# A minibinder against a bacterial nuclear transport factor 2 family protein

Our starting design is an 85-residue, three-helix minibinder that lays its third helix across a bacterial nuclear transport factor 2 family protein.

Target: MKKLVHRWFDVWRKGNFQDIPVTDDFKHTSPYGTIEGKKEYLEVVEANREKFLGHTFEIHDEIYAENKGCIRYTARKDDFFLEVTEWHYLGDGGITEIVSYYNIEERRIDL

Starting binder: MNRREKIEARREFVEALERLAVYYFENGNVTEDGLDEPSYDAMAEDVNAIADKYLEAEGIFNPWFAMHLQHQVIQKVLRIIRALR

This is the structural model for those sequences.
């Protein structure tokens, strides 16, 4: 589990997003909603690539069980920072789900 | 930015998205299965141009918010196109 989680953070540090160690049915849940599917997730991430580049990720705590991990970290770029607690779940051959918790200052827009 | 200005920025954002959806509906390719929906990449470019203007007006710098906003907007635009059929 720990190896996959650290590869996930290494991808986000380097910006080689196509290399995320996730399953095809990967789901990413955050305070803003759920994105289902590896392909759909990568489409959204790559479309916003320039916004994601240049962040640092400082891991404060990490706890692992056989098929899951919980990581507490700070993401930073310039004056922006985000304090995150994040669950990673092991699937068949990769991370199958991430559930991310952080405080939001921006209101979700109802569309 | 005061409350009134935030309301106006959001209104302009929503109106721009509605115009974009109408544009795709009116200019889409018609196939044997109906109107061809735009590719994700094409939609992402147009949506990002509109969303970035809103994010700048709001002073929002959280890229995970921007990513999720874009995703929600794309789904909304698709729903409008499908409803116009």
């Amino acid at each position: 589990m720990k190896k996959l989680v650290h590869r996930w953070f290494d991808v986000w540090r380097k910006g080689n997003f196509q290399d995320i160690p996730v399953t095809d049915d990967f789901k990413h849940t955050s305070p803003y909603g759920t994105i289902e599917g590896k392909k759909e997730y990568l489409e959204v991430v790559e479309a916003n690539r320039e916004k994601f580049l240049g962040h640092t990720f400082e891991i404060h705590d990490e706890i692992y069980a056989e098929n899951k991990g919980c990581i507490r970290y700070t993401a930073r770029k310039d004056d922006f920072f985000l304090e995150v607690t994040e669950w990673h779940y092991l699937g068949d051959g990769g991370i199958t789900e991430i559930v991310s918790y952080y405080n939001i200052e921006e209101r979700r827009i109802d569309l | 930015m005061n409350r009134r200005e935030k309301i106006e920025a959001r209104r302009e954002f929503v109106e721009a998205l509605e115009r974009l959806a109408v544009y795709y509906f009116e200019n889409g390719n018609v196939t044997e299965d109906g109107l061809d929906e735009p590719s994700y990449d094409a939609m992402a470019e147009d949506v990002n141009a509109i969303a970035d203007k809103y994010l700048e007006a709001e002073g929002i710098f959280n890229p995970w918010f921007a990513m999720h906003l874009q995703h929600q907007v794309i789904q909304k635009v698709l729903r409008i196109i499908r409803a116009l059929r």

All structures and binding verdicts here are computed, and none has been checked by experiment.

In the binder's helix 3, P63, W64 and M67 gather around target F52, while H68, Q70, H71 and Q72 make hydrogen bonds. Helix 2 lies beside the target helix bearing E43, A47 and K51, and helix 1 reaches the target's tail at I109. We compare each mutant with the parent sequence, meaning the best design so far. Substitutions are always in the binder.

## The start of helix 3 and the scaffold behind it

Q: Would you rate F65Y as positive, negative or null for predicted affinity?

A: Null, most likely, so the parent sequence stands. Tyrosine keeps this helix 3 position against target Y32 and E106 and adds I109, while binder H71 loses its hydrogen bond to target E40.

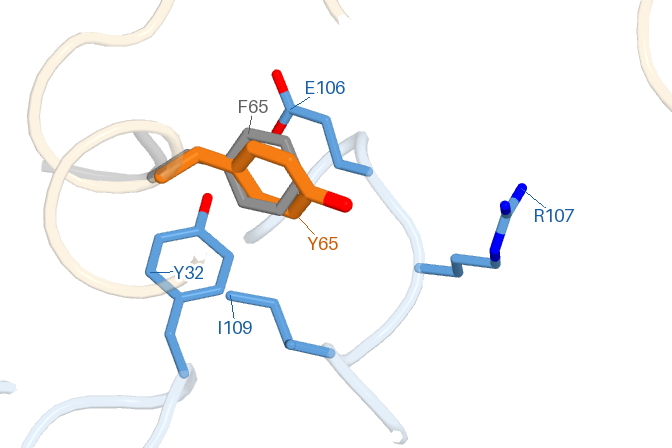
F65Y near target Y32, E106, R107 and I109, with the old side chain gray, the new one orange and target residues blue. In every panel, a dashed line is a polar contact in that particular model; the discussion ignores those that don't recur across predictions.

Q: Which label fits W64L: beneficial, detrimental or neutral?

A: Detrimental, by prediction. Tryptophan sits in a largely aromatic pocket formed by target W12, F52, H55, F57, A75 and F80. The mutant cannot be placed reliably on the target, plausibly because leucine is too small to fill that space. We keep W64.

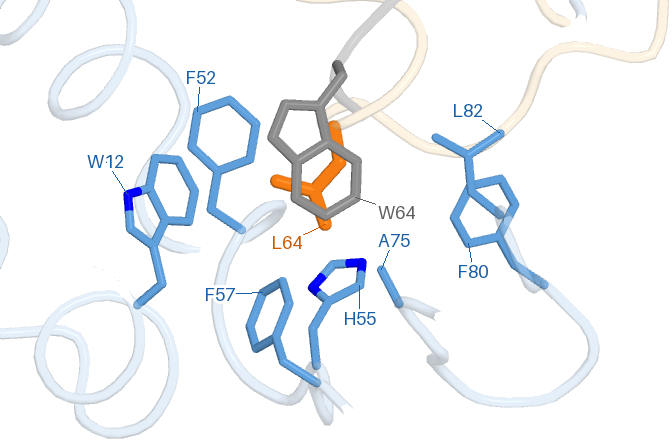
W64L among target W12, F52, H55, F57, A75, F80 and L82.

Q: Is predicted binding diminished in the P63Y mutant?

A: Yes, diminished, so P63 stays. Proline opens helix 3 and rests against target K51, F52, H55 and F80. With tyrosine, no dependable binding arrangement emerges. A compact residue suited to starting a helix probably fits here better than a bulky ring.

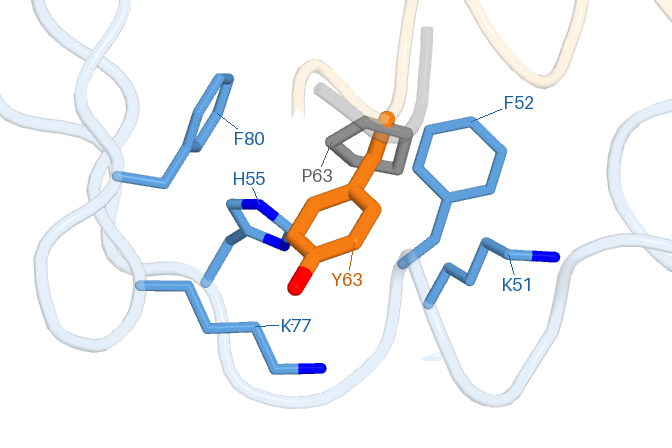
P63Y beside target K51, F52, H55, K77 and F80.

Q: Is V22I deleterious to binding?

A: No, it is predicted to be neutral, and we keep valine. Neither side chain at this helix 1 position makes lasting contact with the target.

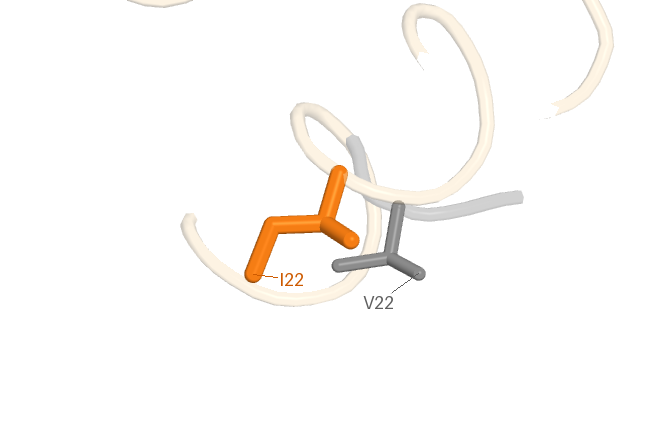
V22I, with no target residue near enough to draw.

Q: Could you tell me whether F65M tends to improve or spoil binding?

A: In the prediction it seems to do neither, and F65 remains. Methionine holds on to target Y32 but lets go of E106. Elsewhere, gains such as a hydrogen bond from binder H68 to target H28 accompany losses at target A47 and K51. Position 65 apparently does not require an aromatic ring.

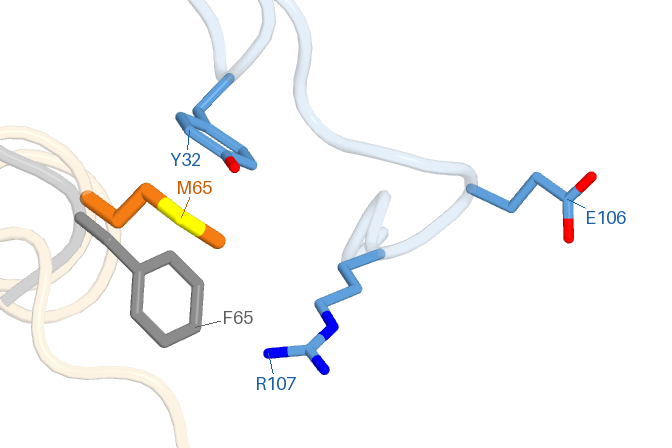
F65M near target Y32, E106 and R107.

## Helix 2 and the middle of helix 3

Q: Is D52E+L69P positive, negative or null for predicted affinity?

A: Negative, most likely, and neither substitution is kept. In the parent sequence, D52 on helix 2 forms a salt bridge with target K51, and L69 touches target I109. The mutant's placement is uncertain. Proline inside helix 3 is the natural suspect because it interrupts backbone hydrogen bonding, but we cannot separate the two effects.

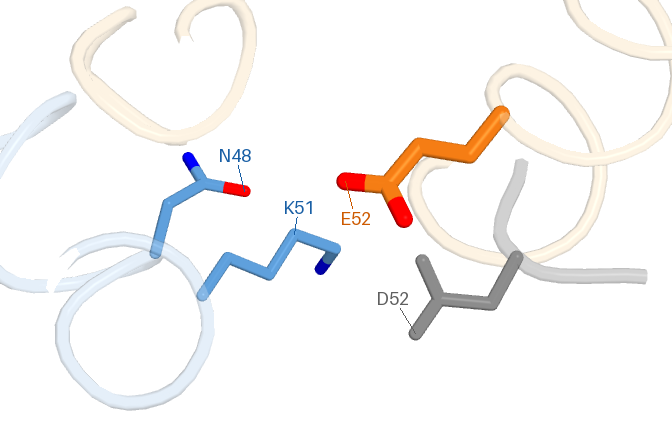
D52E near target N48 and K51, with the mutant laid onto the parent's pose.

Q: Would you call Y40A beneficial, detrimental or neutral?

A: Beneficial, as computed, and this mutant becomes the parent sequence. Tyrosine on helix 2 leans on target E43 and V44, whereas alanine has no persistent partner. Binder W64 gains target L82 and binder M67 gains target Y41, although hydrogen bonds to target A47 and E40 disappear. Perhaps removing a rigid ring lets helix 3 settle differently.

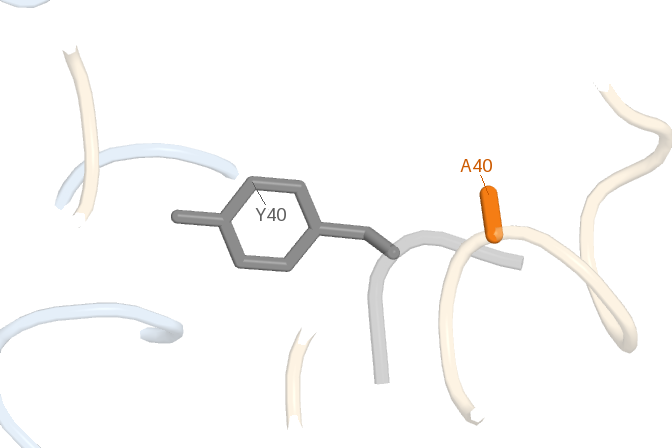
Y40A, with the old binder laid onto the new pose and no target residue near enough to draw.

Q: Does H68M diminish binding to the target?

A: No, predicted binding is about the same, and H68 stays. Histidine in helix 3 hydrogen-bonds to target S30 and lies against Y32 and I35. Methionine gives up the bond but covers target Y32, G33 and I35, so packing may compensate.

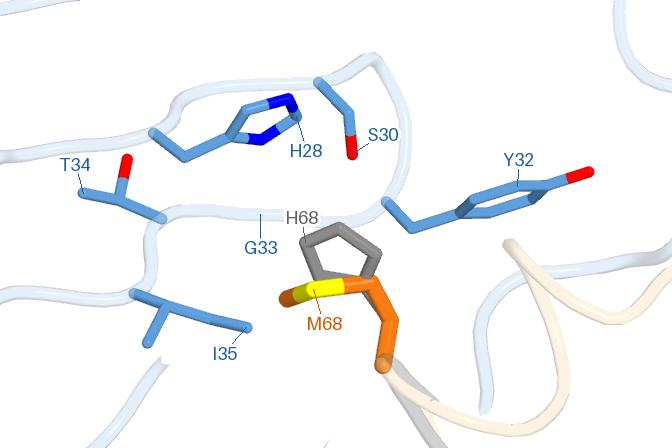
H68M against target H28, S30, Y32, G33, T34 and I35.

Q: Is the binder substitution N48I deleterious?

A: No; it is predicted to be highly advantageous, and we carry it forward. Asparagine on helix 2 only grazes target A47 in the current parent, while isoleucine packs against it. A nonpolar side chain plausibly suits that methyl group better than an amide does. Binder D41 also gains a salt bridge to target K39, as binder D52 loses its bridge to target K51.

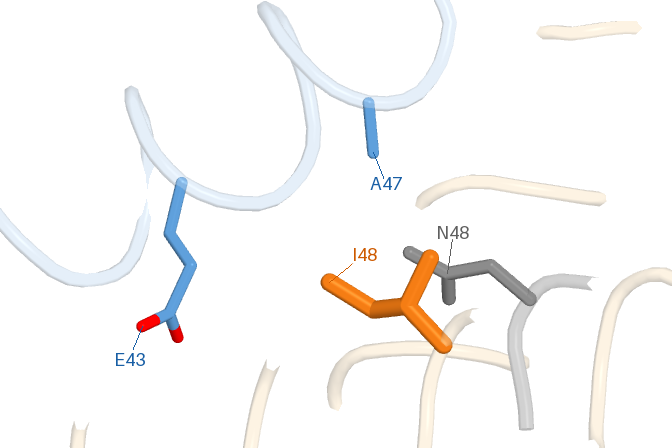
N48I beside target E43 and A47.

Q: Does A44V tend to improve binding or spoil it?

A: It is predicted to spoil it badly, so we retain A44. This helix 2 alanine just brushes target E43, and with valine the binder finds no convincing position. There may be too little room for a branched side chain, and valine is also less favorable in helices.

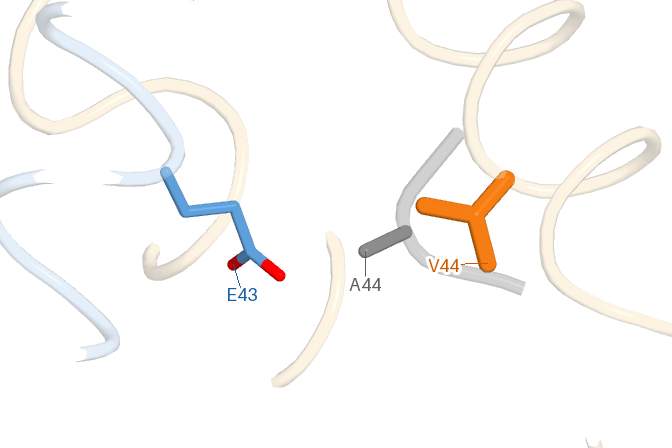
A44V near target E43, with the mutant laid onto the parent's pose.

## The start of helix 2 and the preceding loop

Q: How would you rate A40R for predicted affinity: positive, negative or null?

A: Positive, most likely, giving a new parent sequence. Where alanine has no regular contact, arginine reaches target E43 and forms a salt bridge. Since alanine outperforms tyrosine and arginine outperforms alanine, size alone cannot be the rule. A flexible, positive side chain seems to suit this acidic spot.

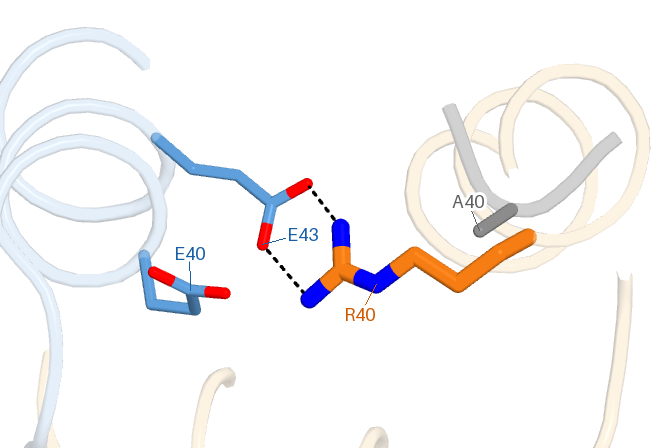
A40R near target E40 and E43.

Q: Which describes D41A: beneficial, detrimental or neutral?

A: Strongly detrimental in the prediction, so D41 stays. Aspartate pairs with target K39, despite lying near the like charge of target E43. Alanine engages neither, and the mutant also loses the bridge from binder E37 to K39 and the packing of binder I48 on target A47. D41 may help hold helix 2 in register.

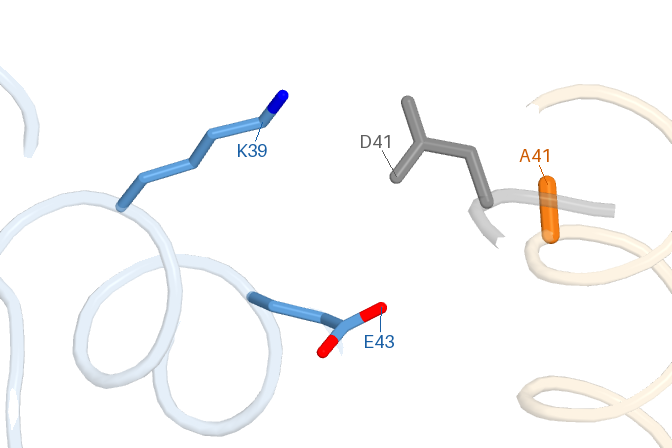
D41A near target K39 and E43.

Q: Is modelled binding diminished by E37R?

A: Yes, diminished, and we keep E37. Glutamate on helix 2 forms a salt bridge with target K39, while arginine puts a positive charge beside that lysine. Binder D41 loses its bridge to K39 too. Trading attraction for repulsion is a likely contributor.

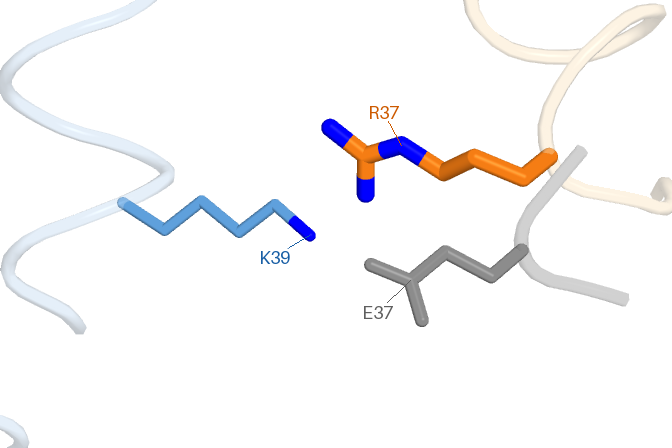
E37R beside target K39.

Q: Is E32D deleterious to binding of the target?

A: No, it is computed to be neutral, leaving the parent sequence unchanged. This binder loop position has no consistent contact with the target, whichever acid it carries.

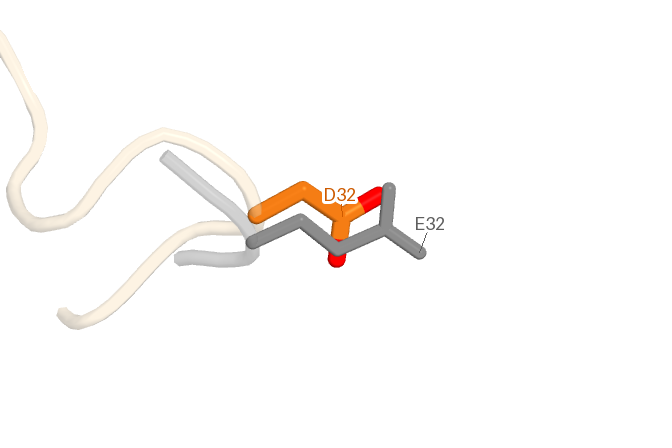
E32D, with no target residue close enough to show.

Q: Can you say whether E37Q tends to improve or spoil binding?

A: It tends to spoil predicted binding, so E37 stays again. Glutamine still hydrogen-bonds to target K39, but the salt bridge is gone, as is the one from binder D41. Both a neutral and a positive replacement fall short, suggesting that the negative charge itself matters.

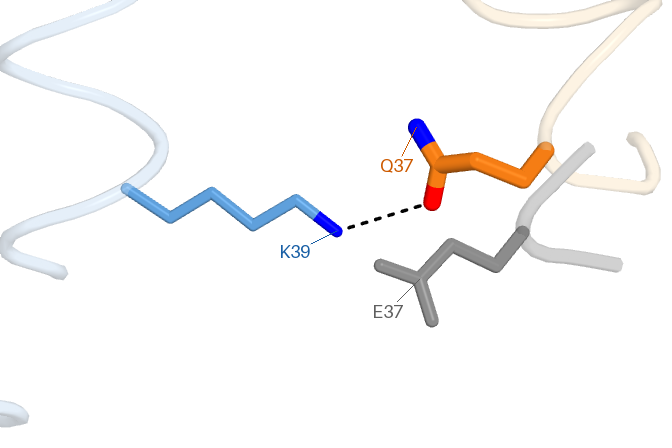
E37Q beside target K39.

## Helix 3 and the loop leading into it

Q: For predicted affinity, is F65Y+K76R positive, negative or null?

A: Null, most likely, and neither substitution is adopted. Tyrosine at binder position 65 retains target Y32 and I109 but loses R107. Farther along helix 3, lysine's packing against target L111 gives way to a hydrogen bond from arginine to that residue's backbone.

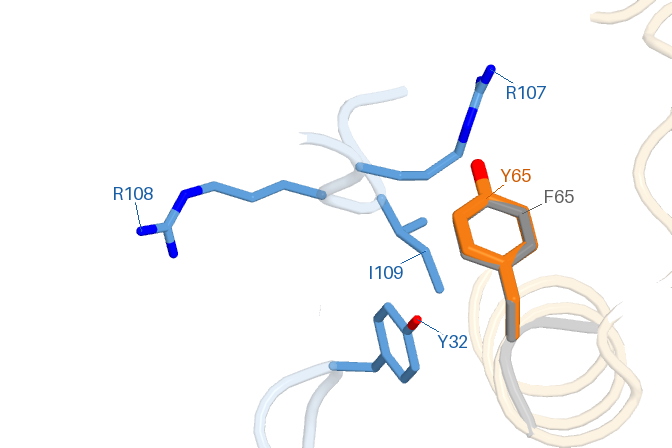
F65Y near target Y32, R107, R108 and I109.

Q: What label would you give F61D+V73A: beneficial, detrimental or neutral?

A: Beneficial, by prediction, and both enter the parent sequence. In the binder loop, phenylalanine hardly meets target K51, whereas aspartate lies against it and forms a salt bridge. Position 73 on helix 3 only skims target L111 before and after, while binder R79 gains a hydrogen bond to the L111 backbone. The new charge pair is an appealing explanation, but neither substitution is tested alone.

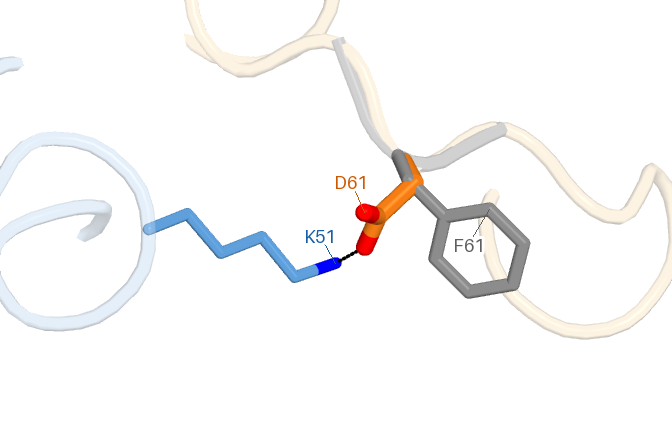
F61D beside target K51.

## The interface as a whole

The best design of the series carries Y40R+N48I+F61D+V73A relative to the start. It is predicted to bind far better, and its interface is modelled with confidence.

Final binder: MNRREKIEARREFVEALERLAVYYFENGNVTEDGLDEPSRDAMAEDVIAIADKYLEAEGIDNPWFAMHLQHQAIQKVLRIIRALR

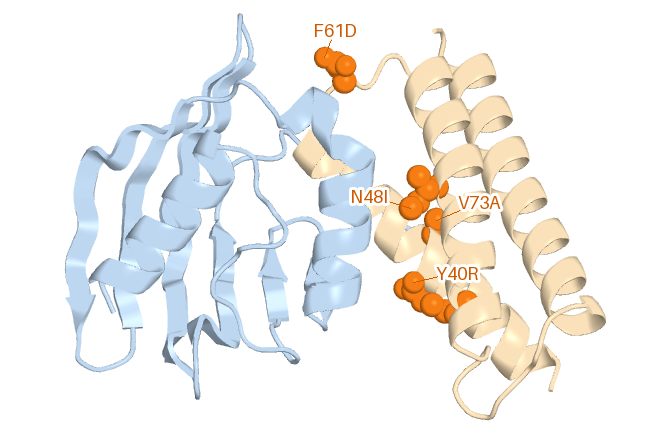
The whole final complex, with the target pale blue, the binder pale orange and side chains that differ from the start as orange spheres.

What does this target want from a binder? The predictions favor a nonpolar core on helix 3, with compact P63 against target K51 and F52, large W64 in the aromatic pocket, and M67 against target Y41, V44, V45 and F52. Nearby binder positions are more forgiving, since 65 accepts tyrosine or methionine and 68 accepts methionine.

Along helix 2, they favor nonpolar isoleucine at 48 facing target A47, small alanine at 44, and complementary charges: acids at 37 and 41 for target K39, and arginine at 40 for target E43. An acid at binder position 61 facing target K51 is also favored, at least together with alanine at 73.

They argue against shrinking W64 to leucine, placing tyrosine at 40 or 63, putting valine at 44, or removing either acid that faces target K39. Proline within helix 3 is probably best avoided too, though that evidence comes from a double substitution.